# Substitutions in an antibody Fv designed against ChaB

The target is ChaB from Cyanobacteriota, possibly one domain of it (its residues carry no prefix): MAYENIEQLPEDVKSKLPRGAQQIFLAAFNSAASDGLSEGNASQLAWNYVKTQYKQGSEGHWETIPEGGAGRTTTGTMPAS

The starting Fv (heavy chain H: and light chain L:, each numbered sequentially): VH: EVQLVESGGGLIQPGGSLRLSCAASGLLEDDEWESWVRQAPGKGLEWVSVIYADGLTLYADSVKGRFTISRDNSKNTLYLQMNSLRAEDTAVYYCARFSRRSSSWGQGTLVTVSS VL: DIQMTQSPSSLSASVGDRVTITCQASQDSIRFFNWYQQKPGKAPKLLIYDIDKLQTGVPSRFSGSGSGTDFTFTISSLQPEDIATYYCQQLGPTRLTFGQGTRLEIK

The predicted pose of the binder on its target:
């Protein structure tokens, strides 16, 4: 049910997602499975978690969303004073 | 900013049913999700349920099997069907739309479950 | 399942004081961690997202920090308008869990 590392992820996940997104998928899937979700629902939730930081590009491969995604420096903090 | 307006709250007897609605001013994006969060009088925030843009739903254990979250995308409206209501379900029910970096909340609708 | 422990449950401080509120999560998957302010009769307002990022329009006296399972919210110099209840939230994969809340009052 749980995956030990990203190498064990399904091939369709590994072929579509960059390594950073594979780590997110792994963590979300294993957490959902630990909480008793079915494999189908755990997979669906893991994809939803990936979508918070990645979007599918024009060639079908996934890439980071420009704002606030993993591996990006945020734009400078807006002064609130 | 998305505007959210709840409706459907009221007074109901234990064991009764009620359906809450939450009308939104903008479409739900793929990186967003909508949730019901409740707050009993004088108490903290309690997450109730979530629906993701792809239709996946999750529930808090306290409501699982009694409450159903759903969405009508053509009306841009979130629903909460509440069955088998109990006194401990008495709360202000907020609908909220979340993304990684934002949240939008309605002003809440009061549900009172009392004999 | 993610459990959140927020401390303290209530706090009384003077204008100008530094205020610190903490949350501890039961699990270490923590990139999605927010802080909210709620005033009586109002919906919650997002102040801090992604652990340490300040929401637009929020004063710079508010800040967040943390890593792993331990998170901290700070008001560097308390103002009278900061009277509110504050909540942490972790957006875990299976739950959108709130802390129990911290009621902040002025002495």
């Amino acid at each position: 049910m749980a995956y030990e590392n990203i190498e064990q992820l399904p091939e369709d996940v590994k072929s579509k997602l960059p390594r950073g997104a594979q780590q997110i998928f792994l963590a979300a899937f294993n957490s959902a499975a630990s909480d008793g979700l079915s494999e189908g629902n755990a997979s669906q939730l893991a994809w939803n978690y990936v979508k918070t930081q990645y979007k599918q590009g024009s060639e079908g491969h996934w890439e980071t969303i420009p704002e606030g995604g993993a591996g990006r420096t945020t734009t400078g903090t807006m002064p609130a004073s | 900013e998305v505007q959210l307006v709840e409706s459907g709250g009221g007074l109901i007897q234990p064991g009764g049913s009620l359906r809450l609605s939450c009308a939104a001013s903008g479409l739900l994006e793929d990186d967003e999700w909508e949730s019901w969060v409740r707050q009993a009088p004088g108490k903290g925030l309690e997450w109730v349920s979530v629906i993701y843009a792809d239709g996946l739903t999750l529930y808090a254990d306290s409501v699982k099997g009694r409450f159903t979250i759903s969405r009508d995308n053509s009306k841009n409206t979130l629903y909460l069907q509440m069955n088998s209501l109990r006194a401990e379900d008495t709360a202000v029910y907020y609908c909220a739309r979340f993304s990684r970096r934002s949240s939008s909340w309605g002003q809440g609708t009061l549900v009172t479950v009392s004999s | 399942d993610i459990q959140m422990t927020q401390s303290p449950s209530s706090l009384s401080a003077s204008v100008g004081d530094r205020v610190t509120i903490t949350c501890q999560a039961s699990q270490d998957s923590i990139r999605f961690f927010n802080w909210y302010q709620q005033k009586p009769g109002k919906a919650p307002k997002l102040l801090i997202y992604d652990i340490d990022k300040l929401q637009t329009g929020v004063p710079s006296r508010f800040s967040g920090s943390g890593s792993g399972t331990d998170f901290t919210f700070t008001i560097s110099s308390l103002q009278p308008e900061d009277i509110a209840t504050y909540y942490c939230q972790q957006l875990g994969p299976t739950r959108l869990t709130f802390g129990q809340g911290t009621r902040l009052e002025i002495k």

All structures and binding effects described here are predictions, and none has been measured.

## Step 1

The substitutions are H: leucine 58 to phenylalanine and L: lysine 53 to arginine. H:Leu58, in CDR-H2, rests against target Leu37, while L:Lys53, in CDR-L2, has no steady partner.

The result is a predicted loss, so the starting design remains the parent sequence. The variant cannot be placed reliably on the target, which leaves no contacts to explain the result.

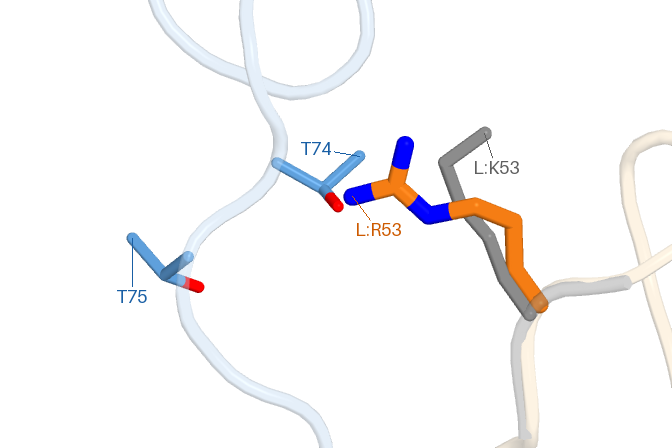
L: lysine 53 to arginine, overlaid on the parent pose near Thr74 and Thr75, with the old side chain gray, the new one orange and target residues blue. The close-ups each come from a single predicted structure, whose polar contacts are dashed; the text goes by what most predictions agree on, which may be fewer bonds.

## Step 2

H: leucine 58 to histidine changes the neighbor of Leu37 again, alongside L: leucine 96 to isoleucine at a CDR-L3 position without steady contact.

Predicted binding is about the same, and the parent stays. H:His58 only grazes Asp35 and Leu37, and L:Ile96 finds no partner. The pose shifts, bringing H:Trp33 against Tyr49 and L:Thr94 against Leu45, which may offset the looser packing at H:58.

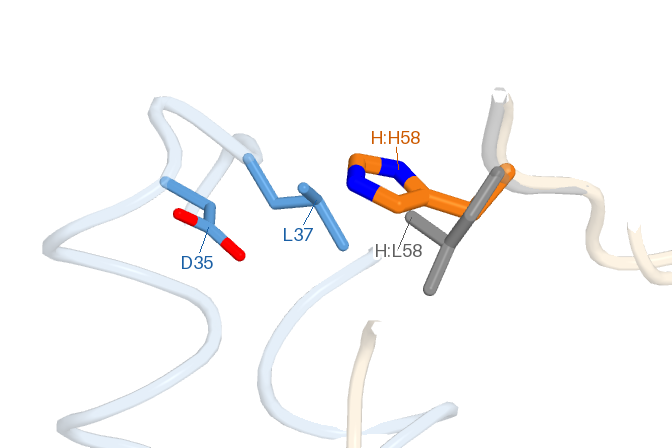
H: leucine 58 to histidine beside Asp35 and Leu37, with the parent overlaid on the new pose.

## Step 3

H: leucine 58 to valine shortens the side chain touching Leu37. With it comes L: proline 93 to methionine, where the CDR-L3 proline lies against Ala28, Ser31 and Tyr49.

The calculation disfavors the pair, and it is dropped. L:Met93 additionally reaches Ala27, but H:Val58 loses Leu37, the backbone hydrogen bond from L:Leu91 to Tyr49 disappears, and L:Asp50 comes near Glu67. Lost contacts and repulsion between these acids probably outweigh the extra reach.

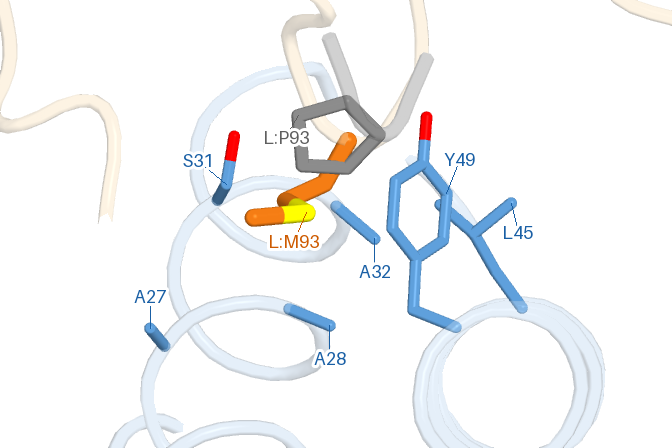
L: proline 93 to methionine among Ala27, Ala28, Ser31 and Tyr49.

## Step 4

This step combines H: leucine 56 to aspartate with H: arginine 101 to tyrosine. The CDR-H2 leucine covers Asn41, Gln44 and Leu45, while the CDR-H3 arginine just brushes Glu67.

A large predicted loss follows, and the parent is kept. No dependable pose emerges. Burying a carboxylate against Leu45 could be costly, though the two substitutions are not separated here.

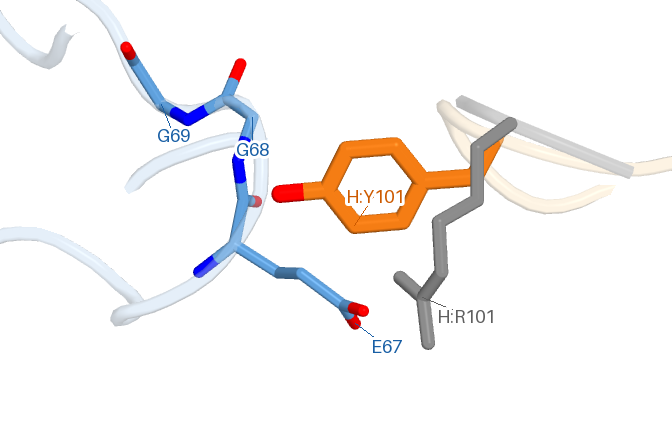
H: arginine 101 to tyrosine, overlaid on the parent pose near Glu67, Gly68 and Gly69.

## Step 5

H: aspartate 31 to asparagine, in CDR-H1, is paired with L: glycine 92 to proline, in CDR-L3. The old residues make only glancing contact, with Lys51 and Tyr49 respectively.

Together they are predicted to boost binding, and the variant becomes the parent sequence. In a shifted pose, H:Asn31 meets Thr52 and Ile65, and L:Pro92 forms a backbone hydrogen bond to Tyr49. Packing also develops between H:Tyr52 and Tyr49, L:Arg31 and Ile24, and L:Pro93 and Leu45. A neutral amide may suit the surroundings of Ile65, or proline may steady its loop.

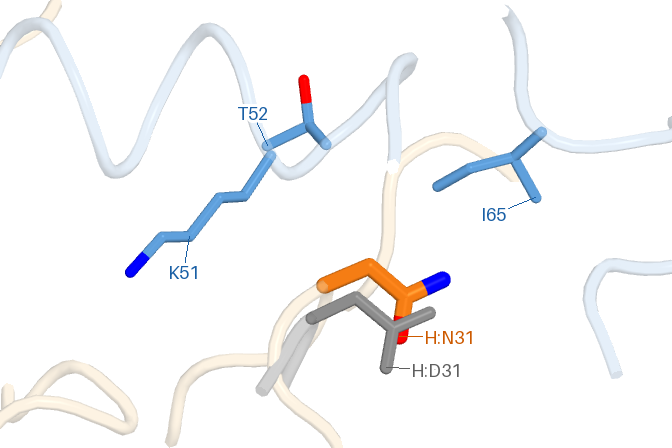
H: aspartate 31 to asparagine with Lys51, Thr52 and Ile65.

## Step 6

The heavy chain takes H: tryptophan 33 to asparagine, H: tyrosine 52 to leucine, H: aspartate 54 to serine and H: leucine 56 to valine. H:Trp33 touches Thr52. The others, in CDR-H2, cover Gln44, Leu45, Asn48 and Tyr49, with H:Asp54 hydrogen bonding to Gln44 and Asn48.

The set is strongly disfavored by the calculation and is discarded. Its pose is uncertain, but every side chain shrinks, plausibly leaving this target helix poorly covered.

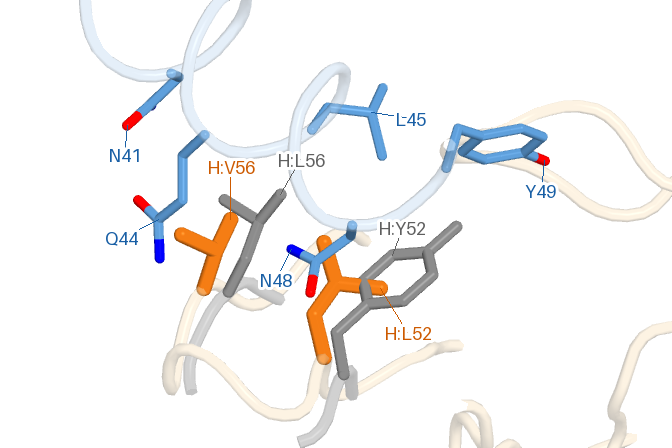
H: leucine 56 to valine and H: tyrosine 52 to leucine, overlaid on the parent pose by Gln44, Leu45 and Asn48.

## Step 7

The substitutions are H: tryptophan 33 to arginine, H: arginine 101 to tyrosine, L: lysine 53 to arginine and L: proline 92 to glycine. In the parent, H:Trp33 touches Thr52, H:Arg101 forms a salt bridge with Glu67, L:Lys53 is unengaged, and the L:Pro92 backbone bonds to Tyr49.

The outcome is a large predicted gain, and all four are carried forward. The pose shifts, with H:Tyr101 lying along Ile65, Pro66 and Glu67 and hydrogen bonding to the Ile65 backbone. L:Arg53 takes over the Glu67 salt bridge, supported by a hydrogen bond from framework residue L:Tyr49, while L:Arg95 pairs with Asp35. H:Arg33 meets target Tyr49, which L:Gly92 only skims.

Covering the target loop while still pairing its charge probably helps, although no substitution can be credited alone. H:Tyr101 and L:Arg53 each appeared earlier in a disfavored pair, so context matters.

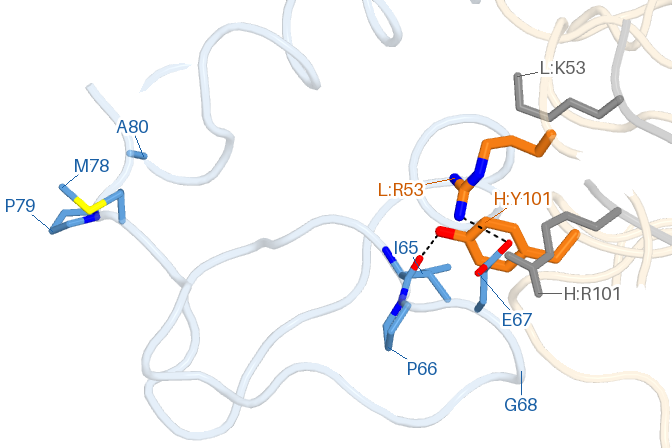
H: arginine 101 to tyrosine and L: lysine 53 to arginine around Ile65, Pro66 and Glu67.

## Step 8

H: tyrosine 101 to phenylalanine and L: threonine 94 to isoleucine each remove a hydroxyl. The tyrosine bonds to the Ile65 backbone. The CDR-L3 threonine bonds to Asp35 and also touches Ser31, Ala32 and Leu45.

The calculation favors this variant, making it the parent sequence. H:Phe101 retains the loop packing and L:Ile94 contacts Ser31, Asp35 and Leu45, while H:Arg33 eases off Tyr49. The lost hydrogen bonds may have been worth little, since polar groups must shed water to form them.

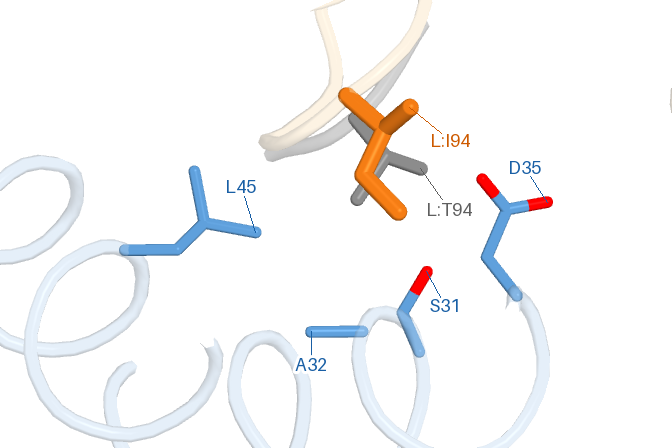
L: threonine 94 to isoleucine among Ser31, Ala32, Asp35 and Leu45.

## Step 9

CDR-H1 receives H: glutamate 29 to aspartate and H: arginine 33 to aspartate, and CDR-L3 receives L: leucine 91 to phenylalanine and L: glycine 92 to serine. H:Glu29 has no partner, H:Arg33 grazes Tyr49 and Thr52, and the L:Leu91 backbone bonds to Tyr49, which L:Gly92 brushes.

These changes are predicted to diminish binding sharply and are not kept. Neither aspartate engages the target. L:Ser92 takes over the backbone bond from L:91, but in the shifted pose L:Pro93 trades Leu45 and Tyr49 for Ser31, and L:Tyr49 loses its Glu67 packing. Either disturbed CDR-L3 packing or the charge reversal at H:33 could be responsible.

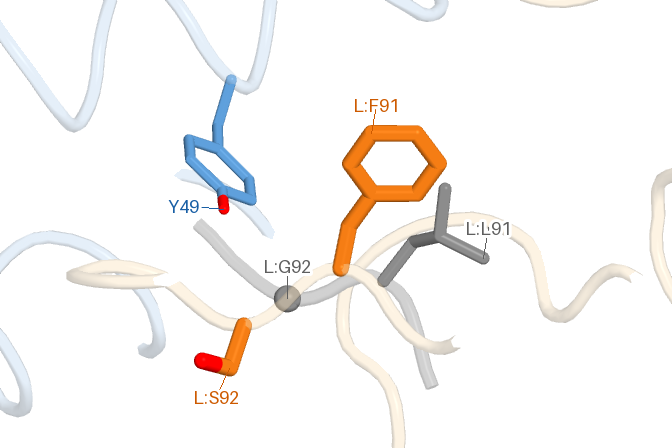
L: leucine 91 to phenylalanine and L: glycine 92 to serine beside target Tyr49.

## Step 10

H: tyrosine 52 to glutamate and H: leucine 58 to glycine alter residues covering Leu45, Asn48 and Leu37. They accompany L: threonine 56 to alanine, at a faint Gly76 contact, and L: arginine 95 to tyrosine, at the Asp35 salt bridge.

A predicted loss leaves the parent in place. The pose moves, H:Glu52 keeps only Asn48, and H:Gly58 and L:Ala56 lack steady contacts. L:Tyr95 touches and hydrogen bonds to Asp35. Reduced hydrophobic cover and the missing charge pair are both plausible costs.

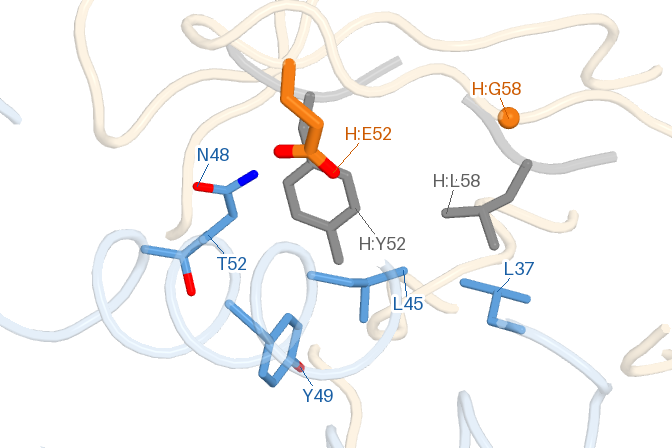
H: tyrosine 52 to glutamate and H: leucine 58 to glycine near Leu37, Leu45 and Asn48.

## Step 11

L: threonine 56 to tyrosine and L: glycine 92 to leucine replace residues that lightly touch Gly76 and Tyr49, respectively.

The calculation is essentially indifferent, and the parent stands. L:Tyr56 finds no partner. L:Leu92 settles against Ala27, Ala28 and Tyr49, but L:Pro93 gives up Ala28 and Leu45, so contact seems to be redistributed with little net benefit.

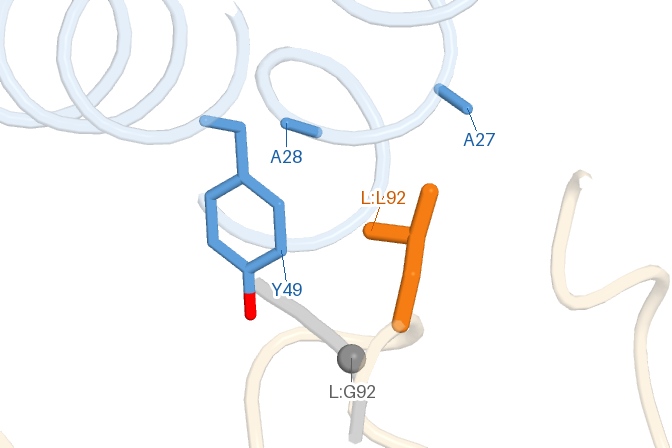
L: glycine 92 to leucine with Ala27, Ala28 and Tyr49.

## Step 12

Next come H: arginine 33 to glutamine and H: tyrosine 52 to phenylalanine. The arginine skims Tyr49 and Thr52, and the tyrosine rests on Leu45 and Asn48.

The predicted loss is large, and neither is retained. H:Phe52 keeps the same partners and H:Gln33 has none. As the pose shifts, Leu45 exchanges L:Pro93 for H:Leu58. These modest contact changes do not explain the size of the effect.

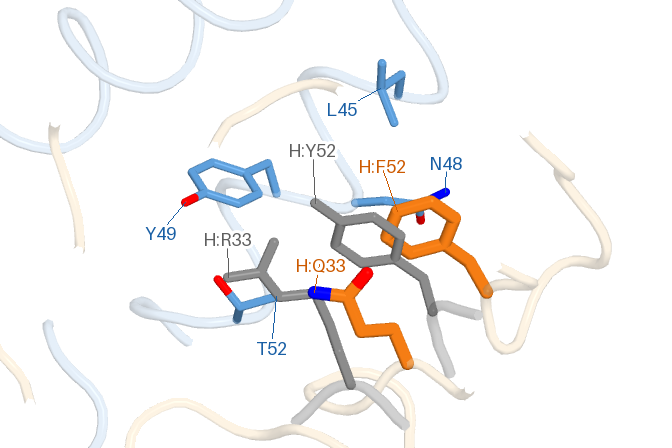
H: tyrosine 52 to phenylalanine and H: arginine 33 to glutamine near Leu45, Asn48, Tyr49 and Thr52.

## Step 13

L: serine 29 to phenylalanine changes an unengaged CDR-L1 position, while L: isoleucine 94 to threonine changes the residue against Ser31, Asp35 and Leu45.

Predicted binding hardly moves, so the parent is unchanged. L:Phe29 makes no steady contact, and L:Thr94 recovers its Asp35 hydrogen bond while touching Ala32 and Leu45. Either beta-branched side chain appears acceptable at L:94.

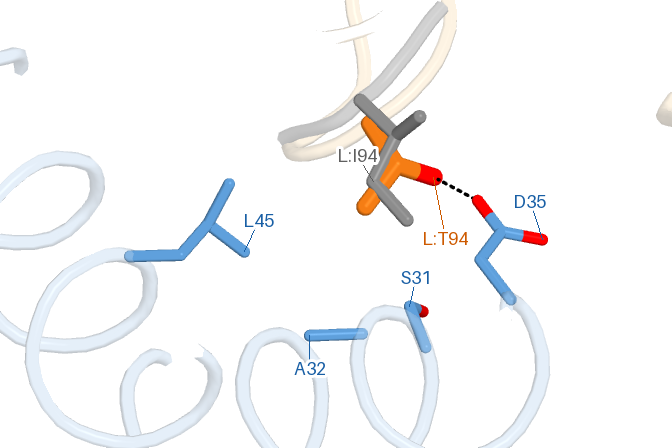
L: isoleucine 94 to threonine among Ser31, Ala32, Asp35 and Leu45.

## Step 14

H: phenylalanine 101 to tyrosine is combined with L: arginine 31 to serine. The phenylalanine lies along Ile65, Pro66 and Glu67, and the CDR-L1 arginine just reaches Tyr49.

The calculation finds little difference, and the parent is retained. In a shifted pose, H:Tyr101 exchanges packing against Ile65 for a bond to its backbone, and L:Ser31 still grazes Tyr49. The ring at H:101 probably matters more than the hydroxyl.

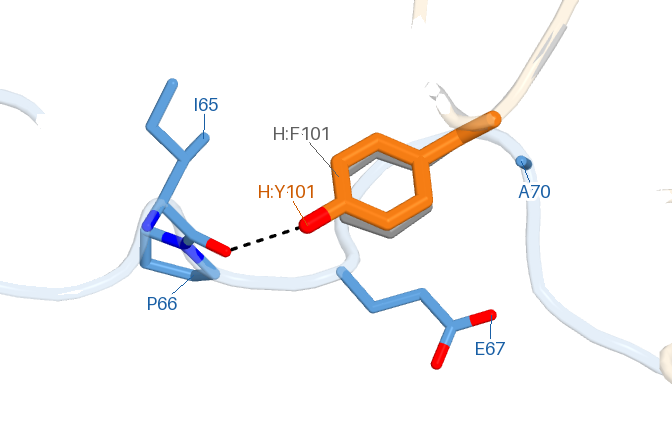
H: phenylalanine 101 to tyrosine by Ile65, Pro66 and Glu67, with the parent overlaid on the new pose.

## Step 15

H: tyrosine 52 to phenylalanine now accompanies H: aspartate 54 to tyrosine. H:Tyr52 covers Leu45 and Asn48, and H:Asp54 hydrogen bonds to Gln44 and Asn48.

The pair is predicted to diminish binding greatly and is set aside. H:Tyr54 touches both amides without bonding to them. The pose shifts, H:Phe52 scarcely reaches Leu45, and H:Leu56 leaves Gln44 and Leu45 for Leu37. Losing the aspartate's hydrogen bonds may let CDR-H2 slip along the target.

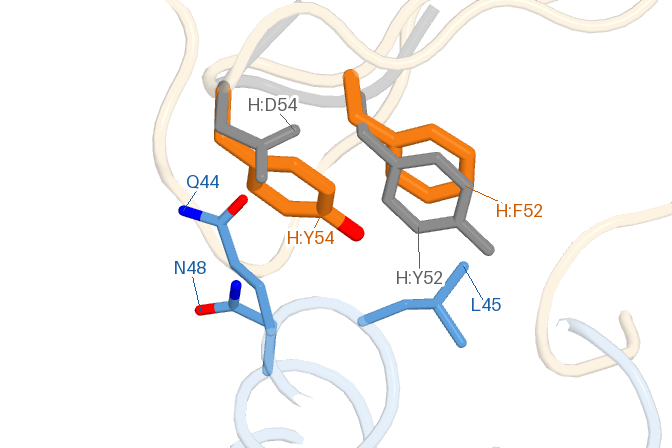
H: aspartate 54 to tyrosine and H: tyrosine 52 to phenylalanine by Gln44, Leu45 and Asn48, with the parent overlaid on the new pose.

## Step 16

This step makes H: leucine 27 to isoleucine, H: aspartate 30 to glutamate, H: tyrosine 52 to serine and H: serine 102 to arginine. H:Asp30 brushes Lys51 and H:Tyr52 covers Leu45 and Asn48, while the other two lack steady contacts.

The calculation strongly disfavors the set, so the parent stays. The pose moves and the longer H:Glu30 forms a salt bridge with Lys51, but H:Ser52 only grazes Asn48. H:Ile27 and H:Arg102 are unengaged. The new charge pair probably cannot repay the missing ring.

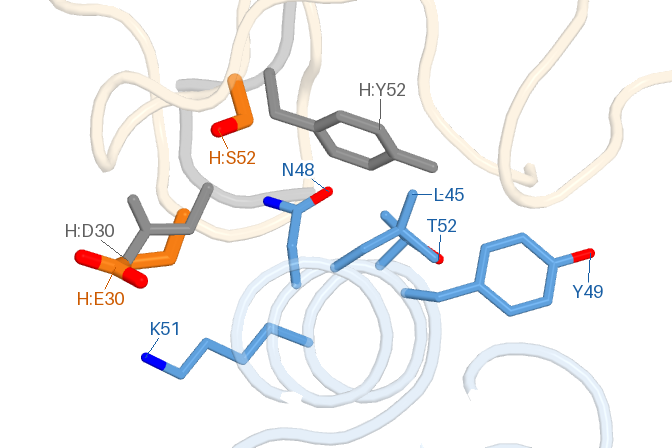
H: tyrosine 52 to serine and H: aspartate 30 to glutamate near Leu45, Asn48 and Lys51.

## Step 17

H: aspartate 54 to histidine replaces the hydrogen-bond partner of Gln44 and Asn48, and H: leucine 56 to methionine replaces the residue against Gln44 and Leu45.

This gives a predicted loss and is not adopted. H:Met56 keeps those contacts and adds Asn41. H:His54 touches Asn48 but bonds to Lys51 instead, and L:Pro93 loses Leu45. The missing bonds to the two amides are again a likely cost.

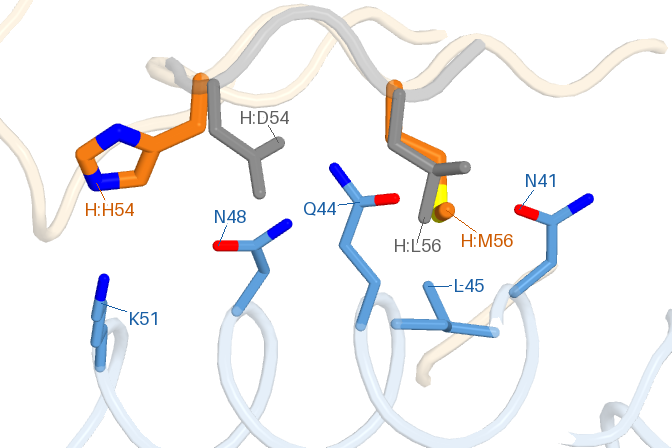
H: leucine 56 to methionine and H: aspartate 54 to histidine with Asn41, Gln44, Leu45, Asn48 and Lys51.

## Step 18

H: tyrosine 52 to isoleucine is paired with L: phenylalanine 32 to leucine. The tyrosine contacts Leu45 and Asn48, and the CDR-L1 phenylalanine contacts Tyr49 and Gln53.

The variant is disfavored by the calculation, and the parent holds. H:Ile52 keeps only Asn48, whose hydrogen bond passes from H:Asp54 to H:Arg33. L:Leu32 retains Gln53 but swaps its Tyr49 packing for a backbone hydrogen bond. Smaller aliphatic groups may cover this helix less well than rings do.

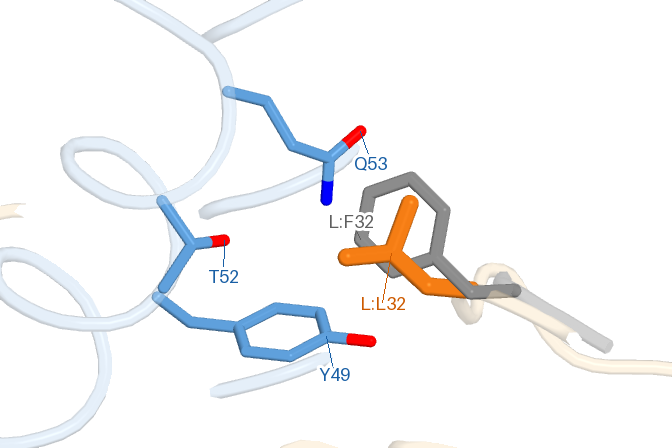
L: phenylalanine 32 to leucine beside Tyr49, Thr52 and Gln53.

## What the predictions favor against ChaB

The best design overall comes from step 8: VH: EVQLVESGGGLIQPGGSLRLSCAASGLLEDNERESWVRQAPGKGLEWVSVIYADGLTLYADSVKGRFTISRDNSKNTLYLQMNSLRAEDTAVYYCARFSRFSSSWGQGTLVTVSS VL: DIQMTQSPSSLSASVGDRVTITCQASQDSIRFFNWYQQKPGKAPKLLIYDIDRLQTGVPSRFSGSGSGTDFTFTISSLQPEDIATYYCQQLGPIRLTFGQGTRLEIK

It shows a large predicted gain over the start and has a confidently modelled interface. From steps 5, 7 and 8 it retains H:Asn31, H:Arg33, H:Phe101, L:Arg53 and L:Ile94.

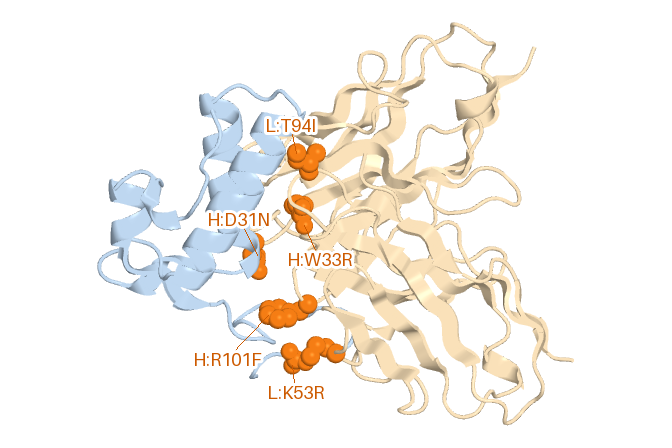
The final complex, with the target pale blue, the binder pale orange and side chains that differ from the start as orange spheres.

Along the target helix from Gln44 to Gln53, the predictions favor tyrosine at H:52, aspartate at H:54 to bond with Gln44 and Asn48, and hydrophobic cover from H:Leu56 and L:Phe32. Nearby, H:Leu58 covers Leu37, though histidine seems tolerated. CDR-L3 supplies the L:Leu91 backbone bond to Tyr49, L:Pro93 against Ala28, Leu45 and Tyr49, and isoleucine or threonine at L:94.

At the target loop from Ile65 to Glu67, the favored arrangement is an aromatic ring at H:101, neutral H:Asn31 beside Ile65, and L:Arg53 with L:Tyr49 holding Glu67. L:Arg95 similarly pairs with Asp35.

The predictions argue against replacing H:Tyr52, H:Asp54 or H:Leu56, shortening H:Leu58, or exchanging H:Arg33 for aspartate or glutamine. Every such variant shows a predicted loss, although each also carries other substitutions. New contacts at the edge of the site are not expected to compensate for disturbing the packing and hydrogen bonds around Gln44, Leu45 and Asn48.